The target is an anti-sigma factor antagonist from Rhodospirillales, possibly a single domain of the full protein, and the binder is a nanobody of 126 residues.

Target sequence: MDFKTTNTGDATEVGMTGRLEFTDHDRLRDIVELLETPGMRRFIIEMSGLEFIDSAGLGMLLILQEEAETRNIKMIVRCPPGDVRRSIDLARLGEILTLEA

Starting nanobody: QVQLVESGGGLVQAGGSLRLSCAVSGRTFGLLSVGWFRQAPGKEREFVAGISWDGSSTYVADSAKGRFTISRDNAKNSVYLQMDSLKPEDTALYYCAAAYLLPLSLISLEYGYPYWGQGTQVTVSS

Modelled complex:
Amino acid sequence: MDFKTTNTGDATEVGMTGRLEFTDHDRLRDIVELLETPGMRRFIIEMSGLEFIDSAGLGMLLILQEEAETRNIKMIVRCPPGDVRRSIDLARLGEILTLEA
Amino acid sequence: QVQLVESGGGLVQAGGSLRLSCAVSGRTFGLLSVGWFRQAPGKEREFVAGISWDGSSTYVADSAKGRFTISRDNAKNSVYLQMDSLKPEDTALYYCAAAYLLPLSLISLEYGYPYWGQGTQVTVSS
């Protein structure tokens, strides 16, 4: 998985591309470090460029949600219809994550 | 936040039994896979047993197979390691660790676990 960061006001958007899998735990650590940015209030995970996610990848979204909550940052997951969105829906993570199309 | 607290360690004679408990805080227990690891003095930490988040699958390391059983109780937000037929070589500091949605095929990989307890000591005398 690769990612690009865009900062706008009090929001940071992380655009993900490729595959989010168990082997991405070091990349996840880099994304968590972005939450240390002073003044951030919203954290947006843009998944439109992501082609694949496995169960460990879904677990990484839950880690990001917890880290954002700890810092009083609102995390929003943008995920259009497709295979990745179906994986999130099958795991029923909409009860924990804030999902947008 | 996910927090893990181990209990149930102690001193036991060889051939005896102990039951370790891992209490997991938070409302997300049903999404957590749990593994037990141990570290003896002068040795690397090693996997002992693991259980999937849905409780459907368990895996026990060869060194403990037939002697140790892992289970979970969702009503108590707890995971248990029942240790029978204990040997002096089972003496170690035992840790529980948790990860969201970690499949059984990856359950033994230490670096897959972001959340760790502080450990509980098990000492088996000969």
């Amino acid at each position: 998985m690769d990612f690009k960061t865009t900062n706008t006001g009090d929001a940071t958007e992380v655009g993900m591309t490729g595959r989010l899998e168990f082997t991405d735990h070091d990349r996840l650590r880099d994304i968590v470090e972005l939450l240390e940015t002073p003044g951030m209030r919203r954290f947006i995970i843009e998944m439109s460029g992501l082609e694949f996610i496995d169960s460990a990848g879904l677990g990484m979204l839950l880690i990001l949600q917890e880290e954002a909550e700890t810092r009083n940052i609102k995390m929003i997951v943008r995920c259009p219809p497709g295979d990745v969105r179906r994986s999130i829906d099958l795991a029923r993570l909409g009860e924990i994550l804030t999902l947008e199309a | 936040q996910v927090q893990l607290v181990e209990s149930g360690g102690g001193l036991v004679q060889a051939g005896g039994s102990l039951r370790l408990s891992c209490a997991v805080s938070g409302r997300t227990f049903g999404l957590l896979s749990v593994g037990w690891f141990r570290q003896a003095p002068g040795k690397e930490r090693e996997f002992v047993a693991g259980i999937s988040w849905d409780g459907s699958s368990t895996y026990v390391a060869d060194s403990a197979k037939g002697r140790f059983t892992i289970s979970r109780d969702n009503a108590k937000n707890s995971v248990y390691l029942q240790m029978d037929s204990l040997k002096p070589e089972d003496t170690a500091l035992y840790y529980c660790a948790a990860a969201y949605l970690l499949p059984l095929s990856l359950i033994s990989l230490e670096y897959g676990y972001p959340y760790w307890g502080q450990g509980t000591q098990v000492t088996v005398s000969s």

Numbering is sequential along each chain and follows no antibody scheme. The site on the target is mostly helical. S55, L58, G59, L62 and I63 form a largely nonpolar surface that leads to the acidic E66, E67 and E69. It is flanked by a patch around L93 and I96, and by the loop residue F22 with nearby H25. All structures and changes in binding here are predictions, and none is measured.

The starting nanobody, which is the first parent sequence, relies on CDR3. Its Y100 lies against target G59, L62 and E66, and both Y100 and Y115 hydrogen bond to that glutamate. Binder L101 touches target S55 and L58, with a backbone hydrogen bond to the serine. Binder L102, L106, L109 and Y111 gather around target F22.

With G112E in CDR3, predicted affinity is lower. The glycine only grazes target F22, and the glutamate only grazes target H25. Some contacts appear elsewhere, but binder L102 and L109 lose F22, and Y111 loses H25. A charged side chain here may disturb the way the loop wraps around the phenylalanine.

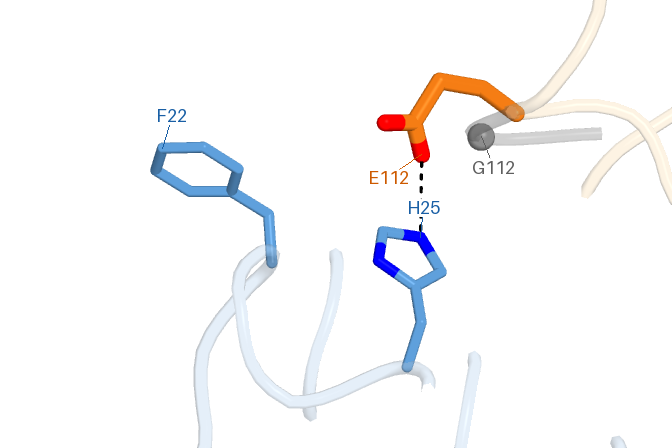
G112E near target F22 and H25, with the old side chain in gray, the new one in orange and target residues in blue. Only one of the repeated predictions is pictured each time, with dashes for its possible hydrogen bonds; the description keeps to bonds found in a majority of the models.

The CDR3 substitutions L101F, L104F and L106G send computed binding sharply down. The variant cannot be placed reliably on the target, so its contacts are unknown. In the parent sequence L104 has no consistent partner, which makes the added bulk at 101 and the loss of a leucine against target F22 the likelier causes.

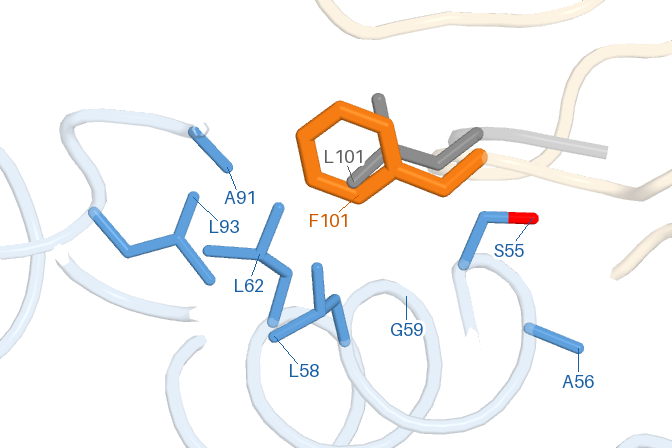
L101F with target S55, L58, L62 and L93.

Predicted affinity is much lower for L101I, L109M and Y111H together. Again the binding geometry is uncertain. The substitutions alter both the contact with target S55 and L58 and the cluster around target F22, and their effects cannot be separated.

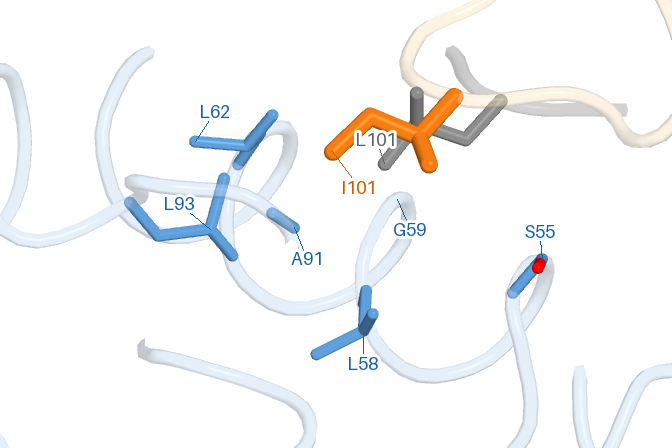
L101I with target S55, L58, G59 and L62.

Combining L31R in CDR1, S56G in CDR2 and Y111G in CDR3 lowers predicted affinity. L31 only brushes target L62 and I96, whereas arginine rests on both, hydrogen bonds to the backbone of A91 and R92, and forms a salt bridge with E95. However, binder G111 gives up the tyrosine's contacts with target F22 and H25, and L101 shifts its packing from target S55 to L62. Binder position 56 stays outside the interface. The new polar bonds may not repay these losses and the cost of partly burying a charge.

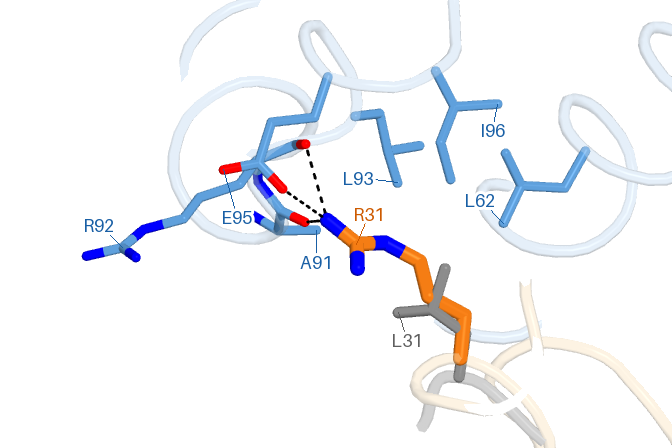
L31R with target L62, A91, R92, E95 and I96.

Computed binding goes down with L101F, P103S and Y115H. F101 reaches target G59 as well as S55 and L58, but the backbone hydrogen bond to S55 disappears, and S103 loses the proline's light touch on that serine. H115 keeps the bond to target E66 and adds contact with I63. A looser hold around S55 is a plausible cause.

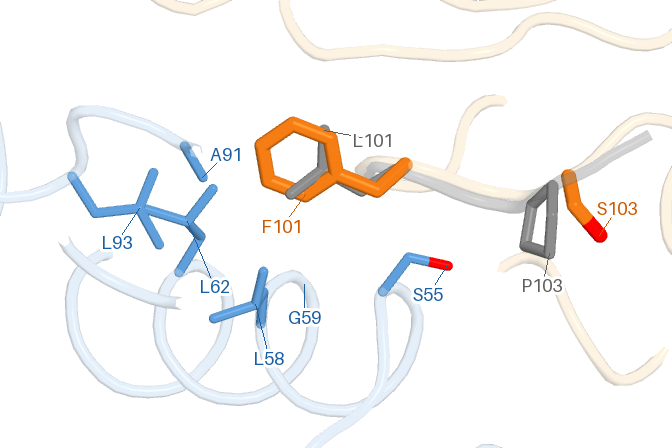
L101F and P103S with target S55, L58 and G59.

A variant carrying L101V, L106F and Y115H has much lower predicted affinity. No dependable arrangement of the complex emerges. Valine is shorter than leucine and branches nearer the backbone, so it may fit poorly against target S55 and L58, although the other substitutions could contribute.

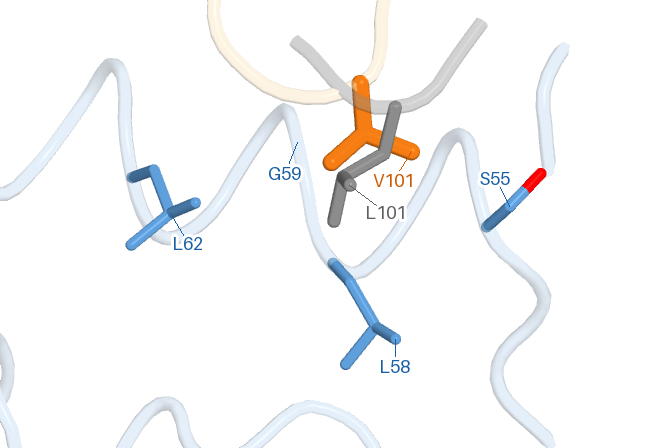
L101V with target S55, L58, G59 and L62.

Y115H alone leaves computed binding about the same, and the parent sequence is kept. Histidine hydrogen bonds to target E66 as tyrosine does, and binder Y100 picks up target I63. This suggests that the earlier losses in variants containing Y115H come mainly from the accompanying substitutions.

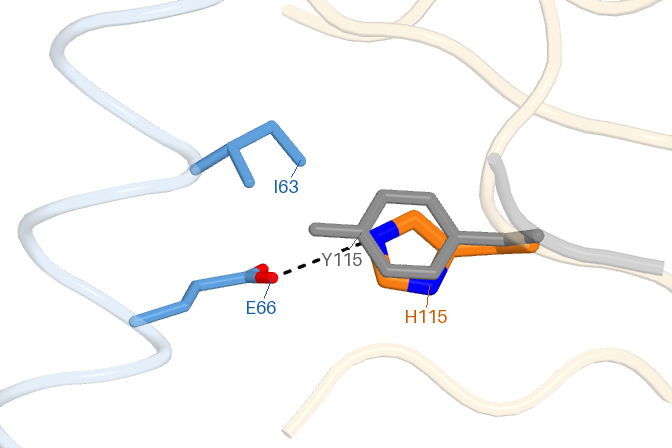
Y115H with target I63 and E66.

Y100D, P103L and L109N bring computed binding far down. The modelled complex is too uncertain to read. Aspartate would put a negative charge near target E66, where the tyrosine supplies a hydrogen bond and a broad ring, and asparagine would replace a nonpolar partner of target F22. Either could be costly, as could losing the proline's constraint on the loop.

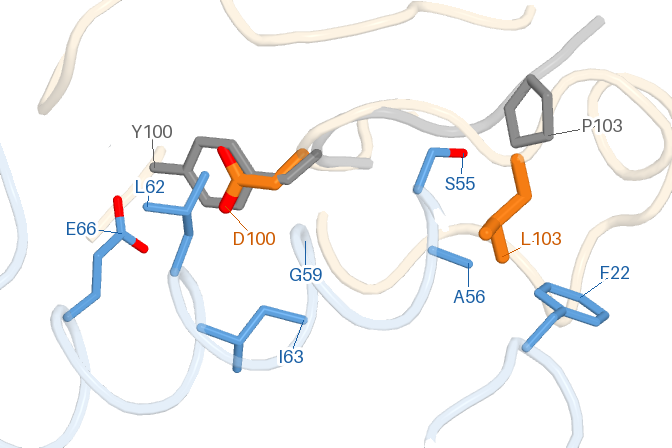
Y100D and P103L laid onto the parent's pose, with target F22, S55, L62 and E66.

For L31F, L101V and L106Y, predicted affinity is lower. F31 settles against target L62, L93 and I96, and Y106 maintains the contact with target F22. V101 still touches target S55 but loses L58 and the backbone hydrogen bond, while binder Y115 loses its bond to target E66. These losses may mask a benefit from the fuller CDR1 contact.

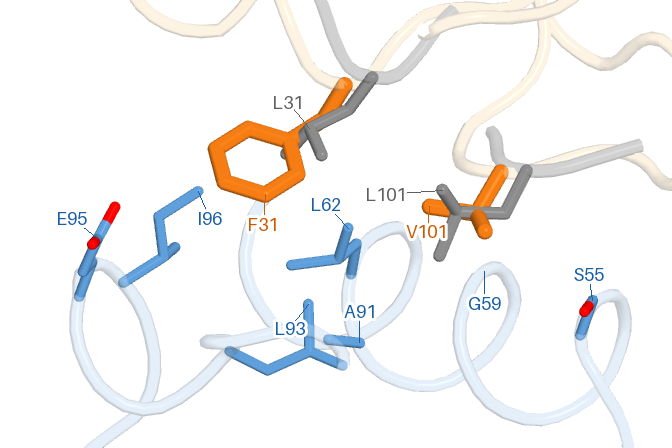
L31F and L101V with target S55, L62, L93 and I96.

With L31Y, Y100K and L101I, computed binding goes down steeply. The nanobody has no well-defined placement, so contacts cannot explain the result. Lysine might in principle pair with target E66, but it lacks the flat ring that tyrosine lays across target G59 and L62.

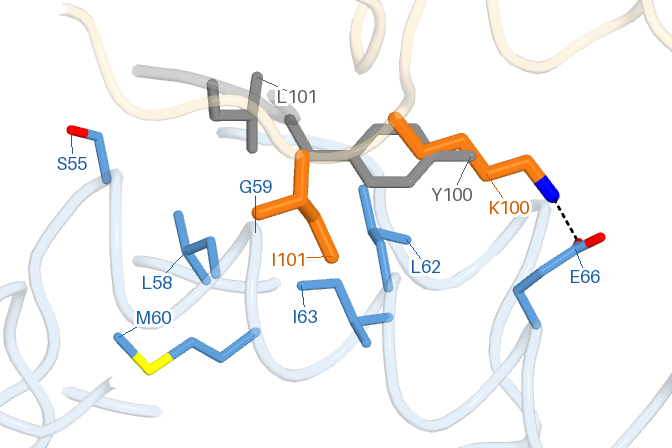
Y100K and L101I with target S55, L58, L62 and E66.

L31F on its own gives much higher predicted affinity, and this variant becomes the parent sequence. Where leucine only skims target L62 and I96, phenylalanine lies against L62, R92, L93 and I96. Binder R27 and T28 also meet I96 and Y100 gains target I63, although Y115 loses its bond to target E66. The larger ring appears to fill a hydrophobic patch that leucine cannot quite reach. The earlier decline with L31F therefore points to L101V, L106Y or both.

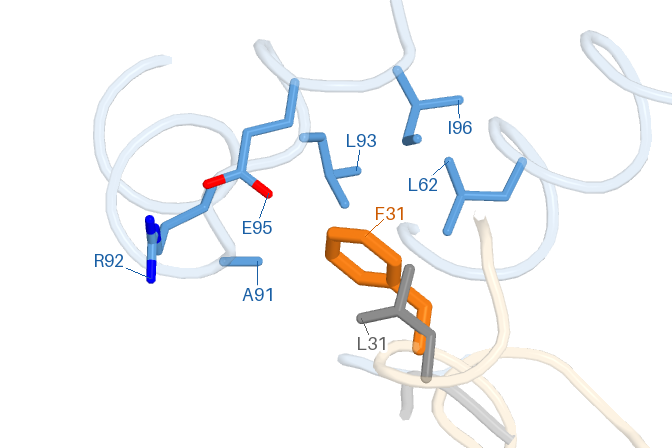
L31F with target L62, R92, L93 and I96.

Adding T28I in CDR1 makes predicted affinity much lower. Isoleucine keeps the threonine's contact with target I96 and adds L62, and binder Y100 gains a hydrogen bond to target E66. Meanwhile binder R27 loses target I96 and F31 loses target R92. Crowding is possible, but these exchanges do not readily explain so large a drop.

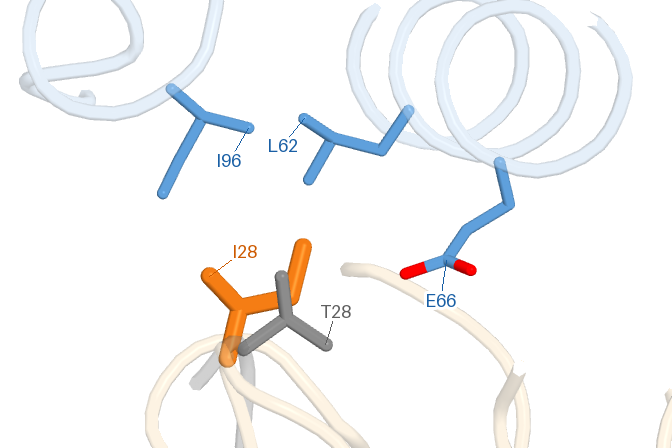
T28I with target L62, E66 and I96.

When T28I comes with Y100G and L106Y, computed binding goes up, and all three enter the parent sequence. G100 keeps only glancing contact with the helix that the tyrosine covered. I28 now sits against target E66 and I96, and Y106 stays on target F22. Binder V2, in the framework, gains target E66, while L101 gains target L62 and Y115 gains target I63. Since T28I alone is unfavorable, context matters: removing the ring at 100 may let its neighbors close in on the helix, though a contribution from L106Y cannot be excluded.

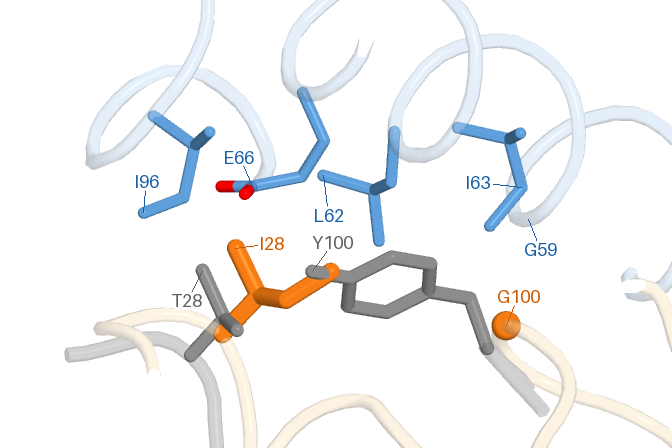
Y100G and T28I with target G59, L62, I63, E66 and I96.

Predicted affinity is far lower with L101F, P103L and Y115F. F101 retains the backbone hydrogen bond to target S55 and trades G59 for A91 and L93, and L103 presses against S55. F115 stays on target I63 but lacks the hydroxyl for the hydrogen bond that Y115 now makes to target E67. That loss, or strain from bulkier residues in the loop, may outweigh the added contact.

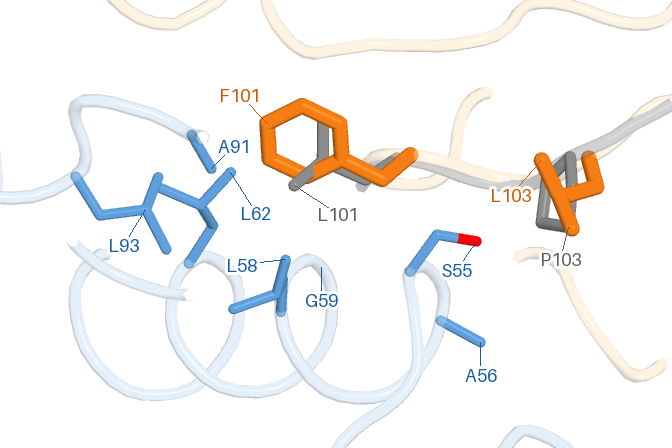
L101F and P103L with target S55, L58, A91 and L93.

F31I, L101I and G112L together take computed binding far down. No trustworthy model of the complex results. The variant removes the ring from the patch at target L62, L93 and I96, reshapes the residue on target S55 and L58, and adds bulk near target F22, any of which might be responsible.

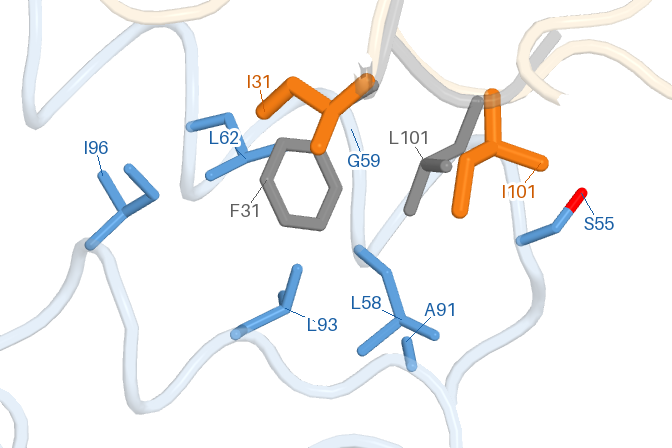
L101I and F31I laid onto the parent's pose, with target S55, L58, L62, L93 and I96.

The single substitution L101I gives much lower predicted affinity. Isoleucine still touches target S55 and L62 but loses L58, G59 and the backbone hydrogen bond to S55. Binder P103 gains contact with target S55 and A56 without making up the difference. Leucine and isoleucine are isomers, so shape is the likely issue: branching next to the backbone seems to keep this residue from seating on the helix.

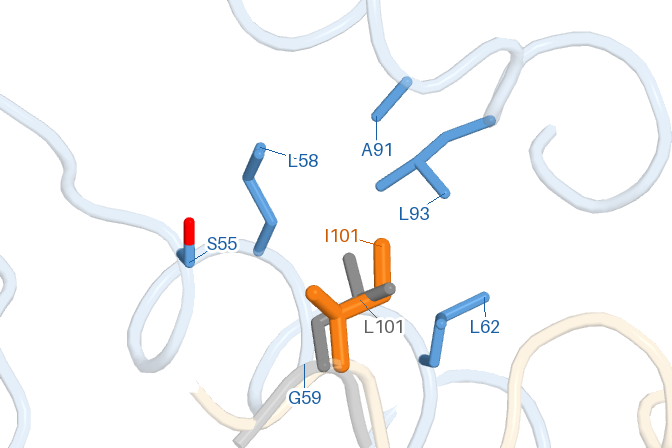
L101I with target S55, L58, G59 and L62.

With I28M, Y106W and Y111G, computed binding goes down. M28 keeps target E66 and reaches L62 and Q65, but leaves I96. W106 remains on target F22, while G111 exchanges the tyrosine's packing against target F22 and H25 for a faint touch on H25. No one substitution can be singled out.

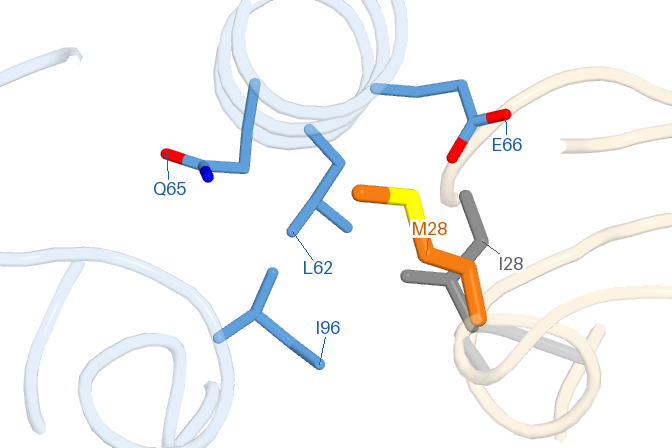
I28M with target L62, Q65, E66 and I96.

With Y106N, L109I and Y111G, predicted affinity is higher, and the variant becomes the parent sequence. N106 and I109 both stay against target F22. G111 gives up the tyrosine's packing but forms a backbone hydrogen bond to target H25. That bond is absent from the earlier variants containing Y111G, so the residues at 106 and 109 may help the loop adopt a shape that allows it. The gain belongs to the combination.

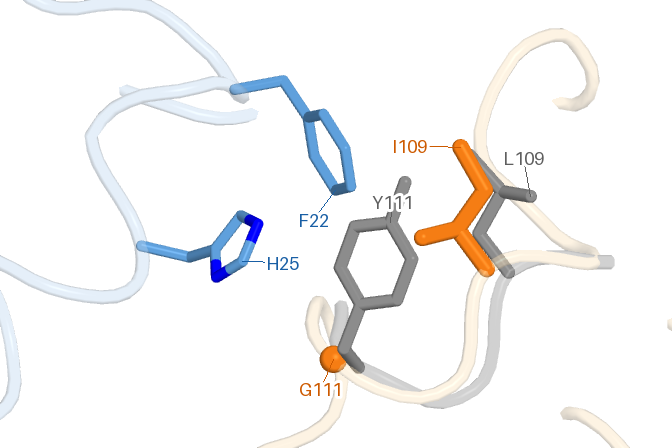
Y111G and L109I with target F22 and H25.

F31Y, P103R and G111D leave predicted affinity essentially unchanged and are not carried forward. Y31 covers target L62, L93 and I96 as phenylalanine does, and D111 preserves the backbone hydrogen bond to target H25. R103 replaces the proline's light contact with packing and a hydrogen bond at target S55, with no net benefit in this combination.

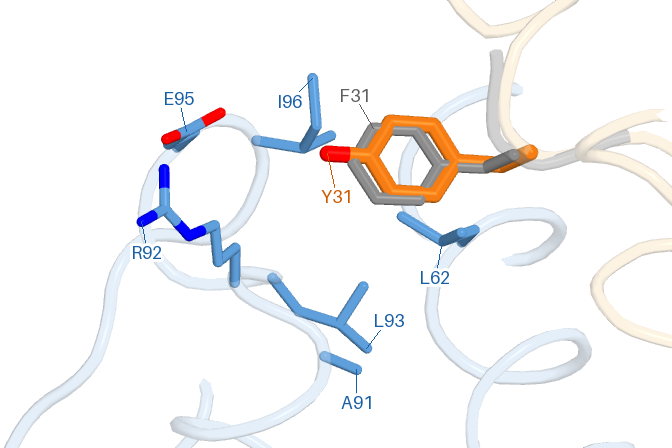
F31Y with target L62, L93 and I96.

The best design overall is the variant that introduces Y106N, L109I and Y111G. Relative to the starting nanobody it carries T28I, L31F, Y100G, L106N, L109I and Y111G. Its predicted affinity is much higher, and its interface is modelled with confidence.

Final nanobody: QVQLVESGGGLVQAGGSLRLSCAVSGRIFGFLSVGWFRQAPGKEREFVAGISWDGSSTYVADSAKGRFTISRDNAKNSVYLQMDSLKPEDTALYYCAAAGLLPLSNISIEGGYPYWGQGTQVTVSS

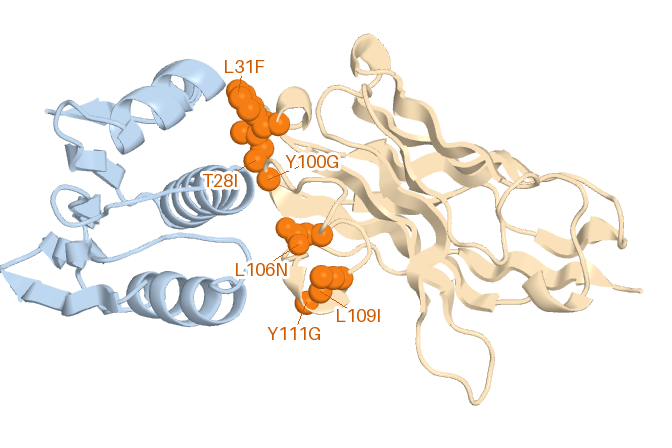
The final complex, with the target in pale blue, the binder in pale orange and side chains that differ from the start as orange spheres.

The predictions favor a binder with an aromatic ring at position 31 and leucine at 101. F31 covers target L62, L93 and I96 and gives the only predicted gain traceable to a single substitution, and tyrosine appears tolerable there. L101 fits against target S55, L58, G59 and L62 while its backbone hydrogen bonds to S55. Every variant with isoleucine, valine or phenylalanine at 101 has lower predicted affinity, although only isoleucine is tested alone.

Around these anchors, the favored residues come in sets. Binder I28 lies on target E66 and I96 in a design that has glycine at 100. Binder L102, N106 and I109 surround target F22, with the backbone at 111 bonded to target H25. Toward the acidic edge, binder R27 forms a salt bridge with target E69, P114 and Y115 rest on target I63, and Y115 hydrogen bonds to target E67, which suggests keeping a ring that can donate a hydrogen bond at 115.

The predictions argue against I28 while tyrosine remains at 100, and against glutamate at 112. Less certainly, because they appear only in combinations, charged residues at 100 and leucine at 112 are also best avoided. Extra contacts are a poor guide by themselves, since several variants add them while computed binding goes down.